# Swapping residues in an antibody Fv against a FlgN family protein

The target is a FlgN family protein from Desulfurobacterium thermolithotrophum.

Target sequence: MDVIKVLENFKSLLIKEKSLLIKGVIDEETTNELSQLEKKKLDILSELSQLDVKALKQYSSLLREIEQLNKEIESLILNNLHFIESILKEIFPERETVYGSDGKNLGEVSIFNRKI

Starting heavy (HC) and light (LC) chains, each numbered sequentially: VH: QVQLQESGPGLVKPSETLSLTCTVSGGPIILSFVQWGWIRQPPGKGLEWIGSIYSNGRANYNPSLKSRVTISVDTSKNQFSLKMNSMTAADTAVYYCARAELSLLSGDGVTKGFRLDYWGQGTLVTVSS VL: QSALTQPPSVSGAPGQRVAISCTGSSANIGAGYGVHWYQQLPRTAPKLLIYGNSDRASGVPDRFSGSQSGTSASLVITGLQPEDEADYFCQSSDSSSRSRVFGTGTKVTVL

Predicted structure:
């Protein structure tokens, strides 16, 4: 196993995922791409679980970049959920069925609750 | 702020199956560096890891329990669940759900491991006839 | 019971220093897996205190400190306070069993 190649591949996947989340596009192509990235990330996480900690010690700078990228991705995921929830709240006010609001089933579509 | 809450029956008969659900609120269940875990604690005793699961369904189990435990995740409900078959009195315990976050680094350098940074309040499960 | 070994209890007077050992093996702490520490107050869930041997979780006072050497780890509480009376558990990963392992637990008593 080439540890540096595994870590650089992981970093590349995280950069790609961050880019897709920043764009915020909700379509089938982006959802499929995010699903594939998640699958590849879990394969790399499985490989990392098998590595001796000693083999990772010389890559602390790269590991720090990877952790920071993941934290940014997690923040973006959380922000997107709050954005979608905010939109649904404005369309379907919880107490205001009397608004005459033409409530649509926008709530049936969720970026992060779809099966990918 | 992430919160976890266990739900399920507090009483299970011997030989029957325990089924518990953990509801995650204040944050998404779909996170790559996170596993969702189950831990138990018999009254007056220590903590035992049961198993944990990634949001895509890949799970890891305590080898001593693996033959009778299944953990599952339902991302559409932001929930994960524990099923434990063939319950006995020895399985009487408080059951916790928890979020396990992967840490690769600390002030001590590279220290790979999963830390349990959020816990549910626990639910007592008694196995009695 | 391939658990990490901790003393069953330690005690100290208010203001004193107590230390809790966590003894593992070459398959867990000795392999370089991070040691995490949890505080469990009576009738409550455990709470993360220290992770990655020495890093304090958010909101944890700096009178709690952790360290690791060889196959063992230690949690130190300085300036012991009455509210520190609790059970303390260490936790790490184990490569040989591909499992997560907790320590046997230590009750801290404030005299």
């Amino acid at each position: 196993m080439d540890v540096i190649k595994v870590l650089e591949n992981f970093k590349s996947l995280l950069i790609k995922e961050k880019s897709l989340l920043i764009k915020g596009v909700i379509d089938e192509e982006t959802t499929n791409e995010l699903s594939q990235l998640e699958k590849k990330k879990l394969d790399i996480l499985s490989e990392l679980s098998q590595l001796d900690v000693k083999a990772l010690k010389q890559y602390s700078s790269l590991l720090r970049e990877i952790e920071q990228l993941n934290k940014e991705i997690e923040s973006l995921i959380l922000n997107n959920l709050h954005f979608i929830e905010s939109i649904l709240k404005e369309i379907f006010p919880e107490r205001e069925t009397v608004y005459g609001s033409d409530g649509k089933n926008l709530g049936e579509v969720s970026i992060f609750n779809r099966k990918i | 702020q992430v919160q976890l809450q266990e739900s399920g029956p507090g009483l299970v008969k011997p030989s029957e199956t325990l089924s518990l659900t953990c509801t995650v609120s204040g944050g998404p269940i779909i996170l790559s560096f996170v596993q969702w875990g189950w831990i138990r604690q018999p009254p007056g005793k220590g903590l035992e890891w049961i198993g944990s699961i990634y949001s895509n369904g890949r799970a890891n189990y305590n080898p001593s329990l693996k033959s009778r435990v299944t953990i599952s995740v339902d991302t559409s409900k932001n929930q994960f669940s524990l099923k434990m078959n063939s319950m006995t009195a020895a399985d009487t315990a408080v059951y916790y759900c928890a979020r396990a976050e992967l840490s690769l680094l600390s002030g001590d350098g590279v220290t790979k491991g999963f830390r349990l940074d959020y816990w549910g309040q626990g639910t007592l499960v008694t196995v009695s006839s | 019971q391939s658990a990490l070994t901790q003393p069953p209890s330690v005690s100290g007077a208010p203001g004193q220093r107590v230390a809790i050992s966590c003894t593992g093996s070459s398959a867990n702490i000795g392999a370089g897996y991070g040691v995490h520490w949890y505080q469990q107050l009576p009738r409550t869930a455990p709470k993360l205190l220290i992770y990655g041997n020495s890093d304090r979780a958010s909101g944890v006072p700096d009178r709690f400190s952790g360290s690791q050497s060889g196959t063992s780890a230690s949690l130190v509480i300085t300036g012991l306070q009455p509210e520190d009376e609790a059970d303390y558990f260490c936790q790490s990963s184990d490569s040989s069993s591909r499992s997560r392992v907790f320590g046997t637990g230590t009750k801290v008593t404030v005299l």

Nothing here is measured in a lab: every structure and outcome is a computed prediction.

## Round 1: HC leucine 104 to glutamate

For this swap, the predicted binding verdict is strongly unfavorable. In the template, the best design so far, HC Leu104 in CDR-H3 lies against the target's Glu67 and hydrogen-bonds to it through the backbone. The variant has no reliable pose, plausibly because it puts one negative charge beside another.

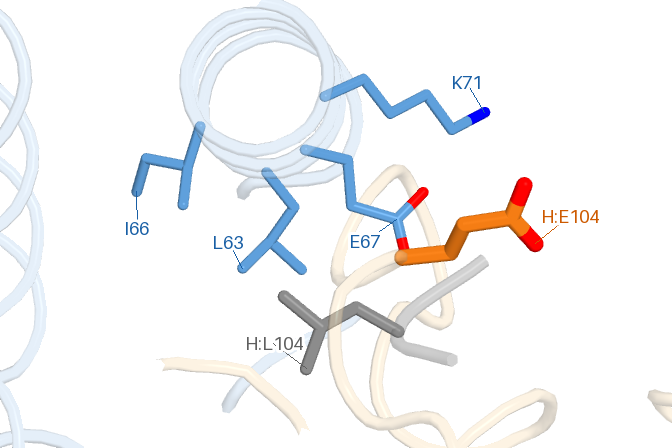
HC leucine 104 to glutamate, overlaid on the template's pose near target Leu63, Ile66, Glu67 and Lys71, with the old side chain gray, the new one orange and target residues blue. These views use one predicted model apiece and draw its polar contacts as dashes; only those that persist from model to model count as bonds in the text.

## Round 2: HC glutamate 101 to proline

Carrying this swap, the binder is predicted to bind like the template, which stays. HC Glu101 sits near the like-charged target Glu74, whereas proline makes no lasting contact. Elsewhere, HC Phe33 and HC Tyr54 gain packing, while HC Arg58 loses its hydrogen bond to target Ser46. Removing the repulsion this way seems to achieve little overall.

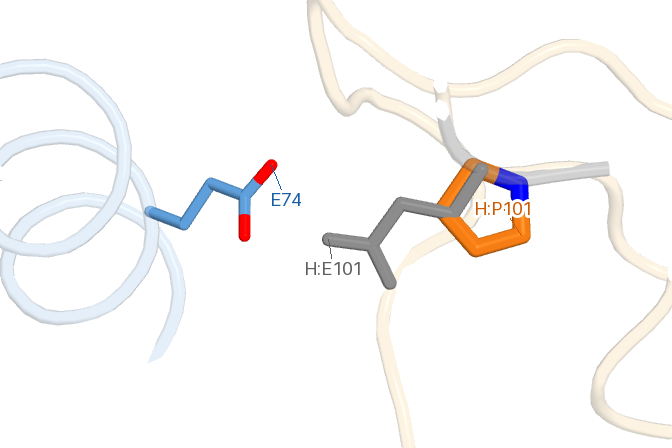
HC glutamate 101 to proline, with target Glu74.

## Round 3: HC serine 32 to proline, phenylalanine 33 to tyrosine and tyrosine 54 to serine

Predicted binding is essentially unchanged, and the template stays. HC Pro32 trades serine's hydrogen bonds to target Glu38 and Lys41 for packing on Lys41 and Leu42. HC Tyr33 keeps the ring's contacts with target Phe10 and Asn70, adding Leu45 and a hydrogen bond to Asn70. HC Ser54 gives up target Leu42. The pose shifts, with new CDR-H2 hydrogen bonds but lost packing at HC Pro28, so gains and losses may cancel.

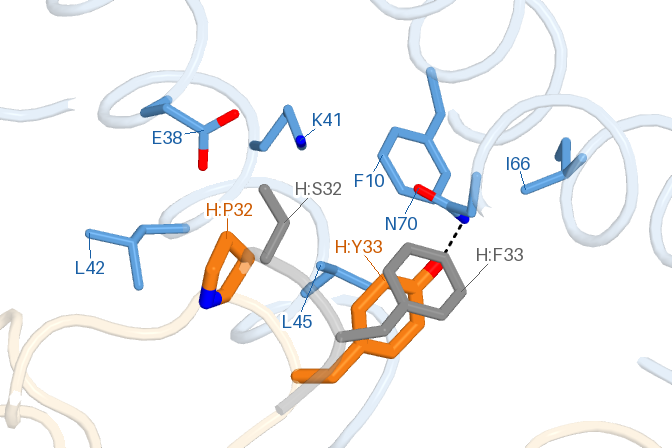
HC serine 32 to proline and phenylalanine 33 to tyrosine, with target Phe10, Glu38, Lys41, Leu42, Leu45 and Asn70.

## Round 4: HC leucine 31 to aspartate, HC asparagine 56 to serine and LC tyrosine 33 to arginine

What follows for modelled binding is severe impairment. In the template, HC Leu31 rests on target Glu74, HC Asn56 rests on Leu42, and LC Tyr33 grazes Val53. The variant finds no dependable pose. Aspartate could repel Glu74, but this round cannot separate the swaps.

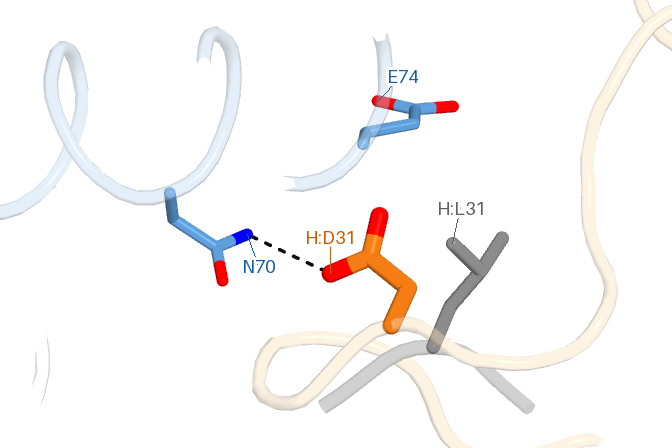
HC leucine 31 to aspartate, with target Asn70 and Glu74.

## Round 5: HC arginine 58 to serine, HC valine 110 to tryptophan and LC glycine 32 to methionine

Computationally, this binder compares very unfavorably with the template. HC Arg58 ordinarily hydrogen-bonds to target Ser46, HC Val110 nestles among Leu56, Lys57, Ser60 and Leu63, and LC Gly32 brushes Val53. No convincing pose remains. Tryptophan may overfill the valine's site, though the other swaps could contribute.

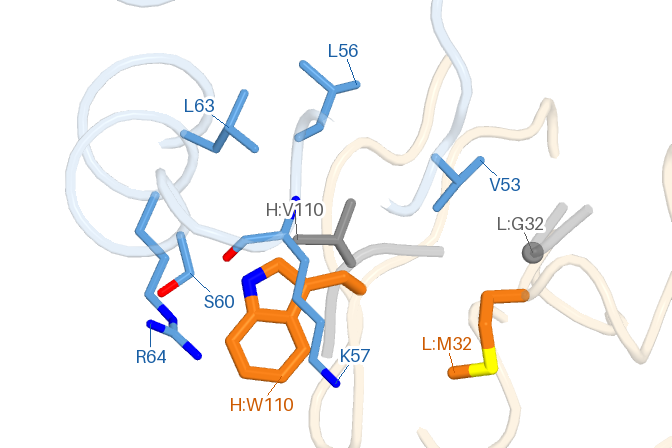
HC valine 110 to tryptophan and LC glycine 32 to methionine, with target Val53, Leu56, Lys57, Ser60 and Leu63.

## Round 6: HC phenylalanine 33 to glutamine, leucine 102 to arginine and lysine 112 to valine

Here the predicted verdict is unfavorable. HC Gln33 loses the ring's packing on target Phe10 and Asn70, while HC Arg102 leans more firmly on Leu45 than leucine does. HC Val112 keeps target Val53 but cannot make lysine's hydrogen bonds to the backbone of Leu48, Ser49 and Leu51. The pose moves, and HC Leu105 loses its backbone bond to target Glu67. The missing ring is one possible cause among several.

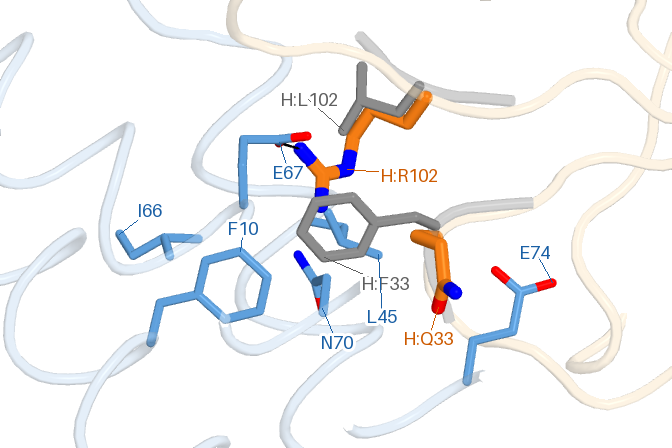
HC phenylalanine 33 to glutamine and leucine 102 to arginine, with target Phe10, Leu45, Glu67 and Asn70.

## Round 7: HC leucine 102 to tyrosine

With this swap, the binder is expected to bind worse than the template. HC Leu102 only skims target Leu45 and Glu67, yet tyrosine leaves the pose uncertain. Such light contacts do not explain the loss; perhaps the ring disturbs the shape of CDR-H3.

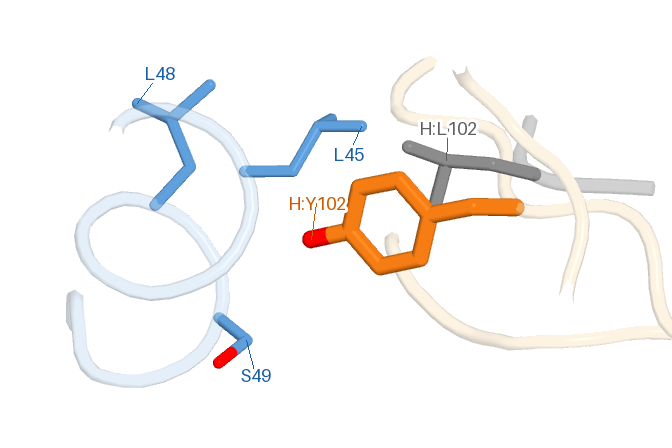
HC leucine 102 to tyrosine, with target Leu45, Leu48 and Ser49.

## Round 8: HC asparagine 56 to serine

Modelled binding is about the same, so the template stays. Serine packs on target Leu42 just as asparagine does, suggesting that either small polar residue serves. The loss in round 4 therefore probably involves its other swaps.

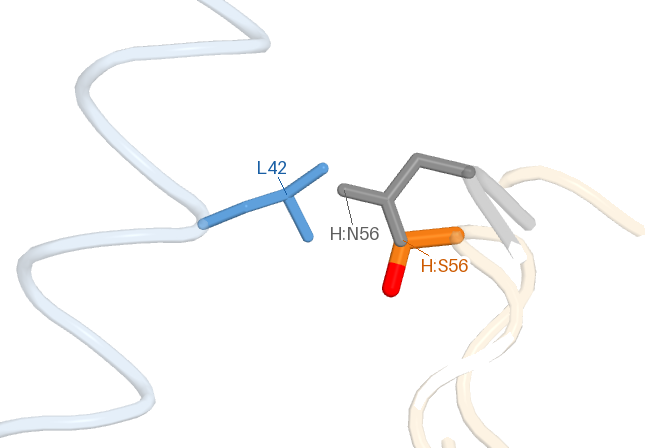
HC asparagine 56 to serine, with target Leu42.

## Round 9: HC proline 28 to valine

The swap has no net effect on predicted binding and is not kept. HC Pro28 in CDR-H1 covers target Ile77 and Leu81, whereas valine meets Leu78 in a shifted pose. One hydrophobic contact appears to substitute for another.

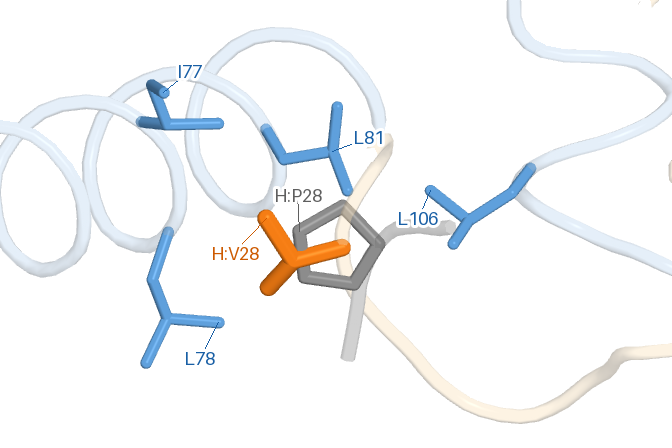
HC proline 28 to valine, with target Ile77, Leu78 and Leu81.

## Round 10: HC valine 110 to isoleucine

Computationally, this binder compares unfavorably with the template. Valine fits among target Leu56, Lys57, Ser60 and Leu63, but with just one more carbon there is no trustworthy pose. Together with the tryptophan of round 5, this suggests a site with little spare room.

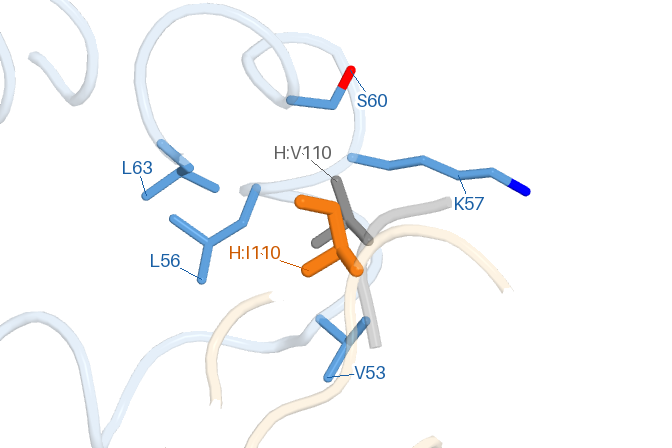
HC valine 110 to isoleucine, with target Leu56, Lys57, Ser60 and Leu63.

## Round 11: HC serine 32 to glutamate, serine 103 to asparagine and leucine 105 to asparagine

The predicted verdict on this trio is strongly unfavorable. In the template, HC Ser32 hydrogen-bonds to target Glu38 and Lys41, and HC Ser103 grazes Glu67. HC Leu105 packs on target Ser60, Leu63 and Arg64, with a backbone bond to Glu67. The variant lacks a reliable pose. Repulsion from Glu38 and lost leucine packing are both plausible causes.

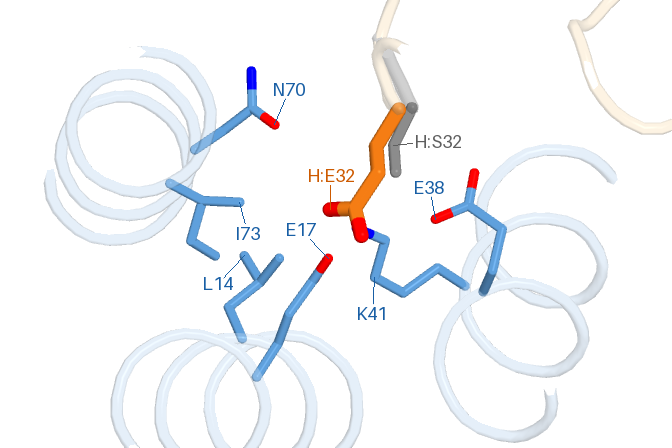
HC serine 32 to glutamate, overlaid on the template's pose near target Glu17, Glu38 and Lys41.

## Round 12: HC serine 32 to isoleucine, arginine 58 to lysine and leucine 105 to proline

Carrying these swaps, the binder is predicted to bind far worse than the template. No dependable pose emerges. Isoleucine lacks the hydroxyl that HC Ser32 offers target Glu38 and Lys41, and lysine has less reach toward Ser46. Proline has no backbone NH to donate to target Glu67. Since round 3 tolerates losing that hydroxyl, suspicion leans toward HC 105, although no swap is isolated.

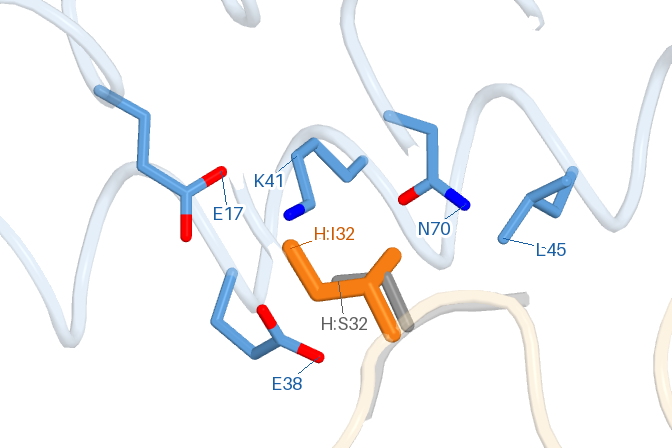
HC serine 32 to isoleucine, overlaid on the template's pose near target Glu38, Lys41 and Leu45.

## Round 13: HC glycine 26 to asparagine

Predicted binding holds level, and the template stays. Glycine scarcely reaches target Leu78, and asparagine makes no steady contact, so this position seems peripheral. HC Arg58 merely switches its hydrogen bond from target Ser46 to the backbone of Leu42.

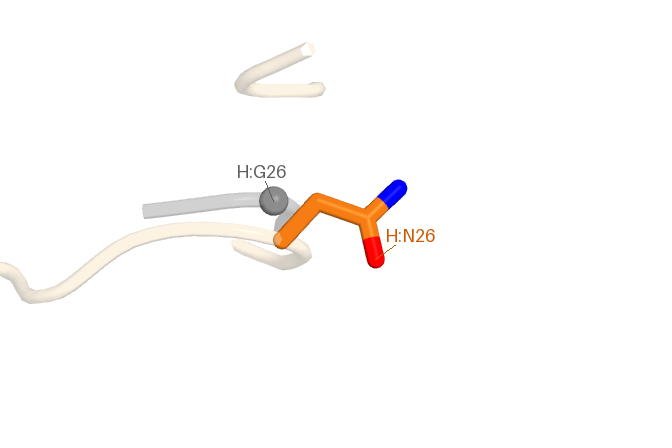
HC glycine 26 to asparagine, with no target residue close enough to draw.

## Round 14: HC leucine 104 to phenylalanine

What follows for modelled binding is enhancement, and this variant becomes the template. HC Phe104 keeps both the packing and the backbone bond at target Glu67, and also reaches Leu48, Leu56 and Leu63. The ring probably fills a hydrophobic hollow that leucine leaves open, a setting that would also disfavor the glutamate of round 1.

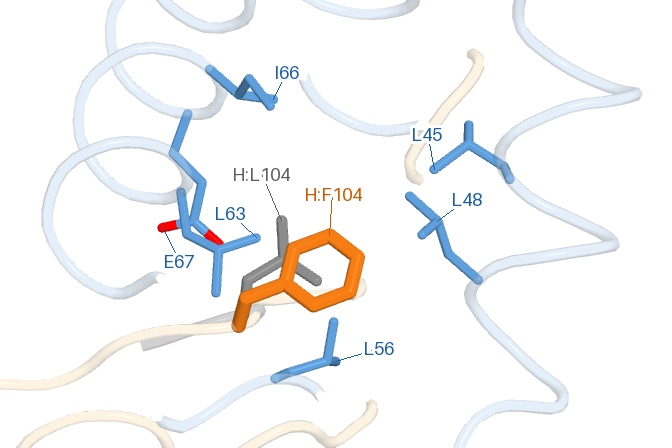
HC leucine 104 to phenylalanine, with target Leu48, Leu56, Leu63 and Glu67.

## Round 15: HC glutamate 101 to arginine

Computationally, this binder compares favorably with the template and replaces it. The like-charge encounter with target Glu74 becomes a salt bridge, and HC Ser32 gains packing on Lys41. Because proline is neutral in round 2, albeit on the earlier template, the benefit likely comes from adding attraction more than from removing repulsion.

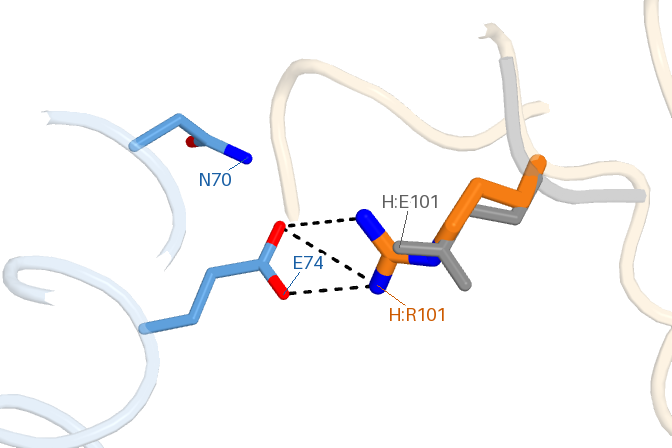
HC glutamate 101 to arginine, with target Asn70 and Glu74.

## Round 16: HC tyrosine 54 to serine, HC lysine 112 to leucine and LC serine 93 to arginine

The predicted verdict is favorable, and all three swaps are kept. HC Ser54 retains only a glancing contact with target Leu42. HC Leu112 gives up lysine's hydrogen bonds to the backbone of target Ser49 and Leu51, but extends its packing from Ser49 and Val53 to Leu48 and Leu56, beyond valine's reach in round 6. LC Arg93 in CDR-L3 bonds to the target's Ser49 backbone, where serine has no steady contact. The pose shifts, bringing HC Pro28 against target Phe112. Broader packing with a replacement hydrogen bond may explain the gain, but no swap can be credited alone.

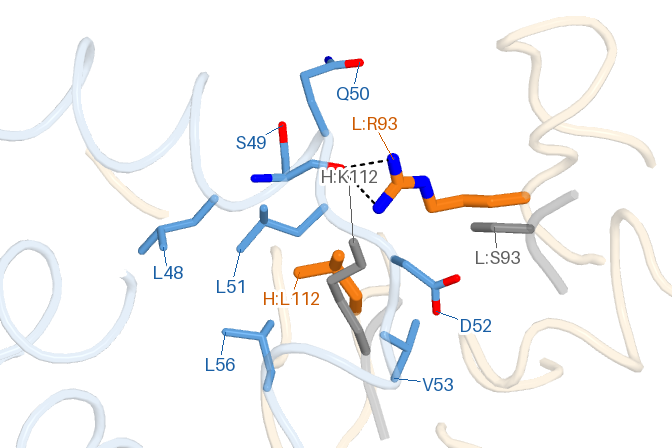
HC lysine 112 to leucine and LC serine 93 to arginine, with target Leu48, Ser49, Leu51, Val53 and Leu56.

## The resulting design

The best design carries HC Ser54, HC Arg101, HC Phe104, HC Leu112 and LC Arg93. Its modelled interface is confident, and its predicted binding is far better than the starting design's.

Final sequences: VH: QVQLQESGPGLVKPSETLSLTCTVSGGPIILSFVQWGWIRQPPGKGLEWIGSISSNGRANYNPSLKSRVTISVDTSKNQFSLKMNSMTAADTAVYYCARARLSFLSGDGVTLGFRLDYWGQGTLVTVSS VL: QSALTQPPSVSGAPGQRVAISCTGSSANIGAGYGVHWYQQLPRTAPKLLIYGNSDRASGVPDRFSGSQSGTSASLVITGLQPEDEADYFCQSRDSSSRSRVFGTGTKVTVL

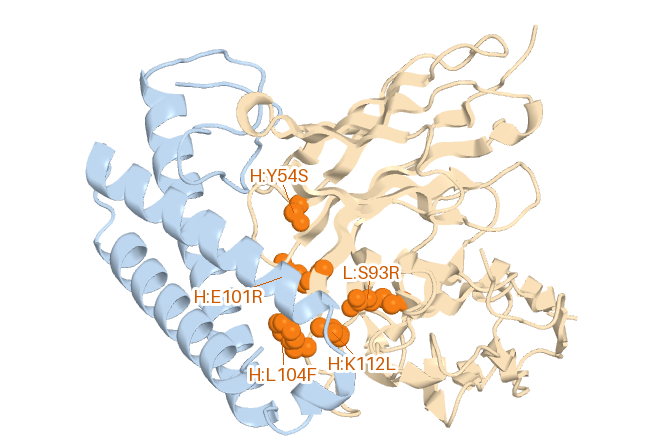
The whole final complex, with the target pale blue, the binder pale orange and side chains that differ from the start as orange spheres.

## What this target wants from a binder

The predictions favor hydrophobic CDR-H3 side chains sized to the target's helical surface around Leu48, Leu56 and Leu63: phenylalanine at HC 104, valine at HC 110 and, on less direct evidence, leucine at HC 105 and HC 112. They also favor arginine at HC 101 opposite target Glu74, and preserve the backbone bond from HC 104 to Glu67. An aromatic ring at HC 33 against target Phe10 and Asn70 looks useful, as does LC Arg93 beside Ser49, though neither is tested alone. HC 26, HC 28 and HC 56 tolerate the swaps tried.

The predictions argue against glutamate at HC 104, added bulk at HC 110 and tyrosine at HC 102. From combined swaps only, they also caution against acidic residues at HC 31 or HC 32, and asparagine or proline at HC 105.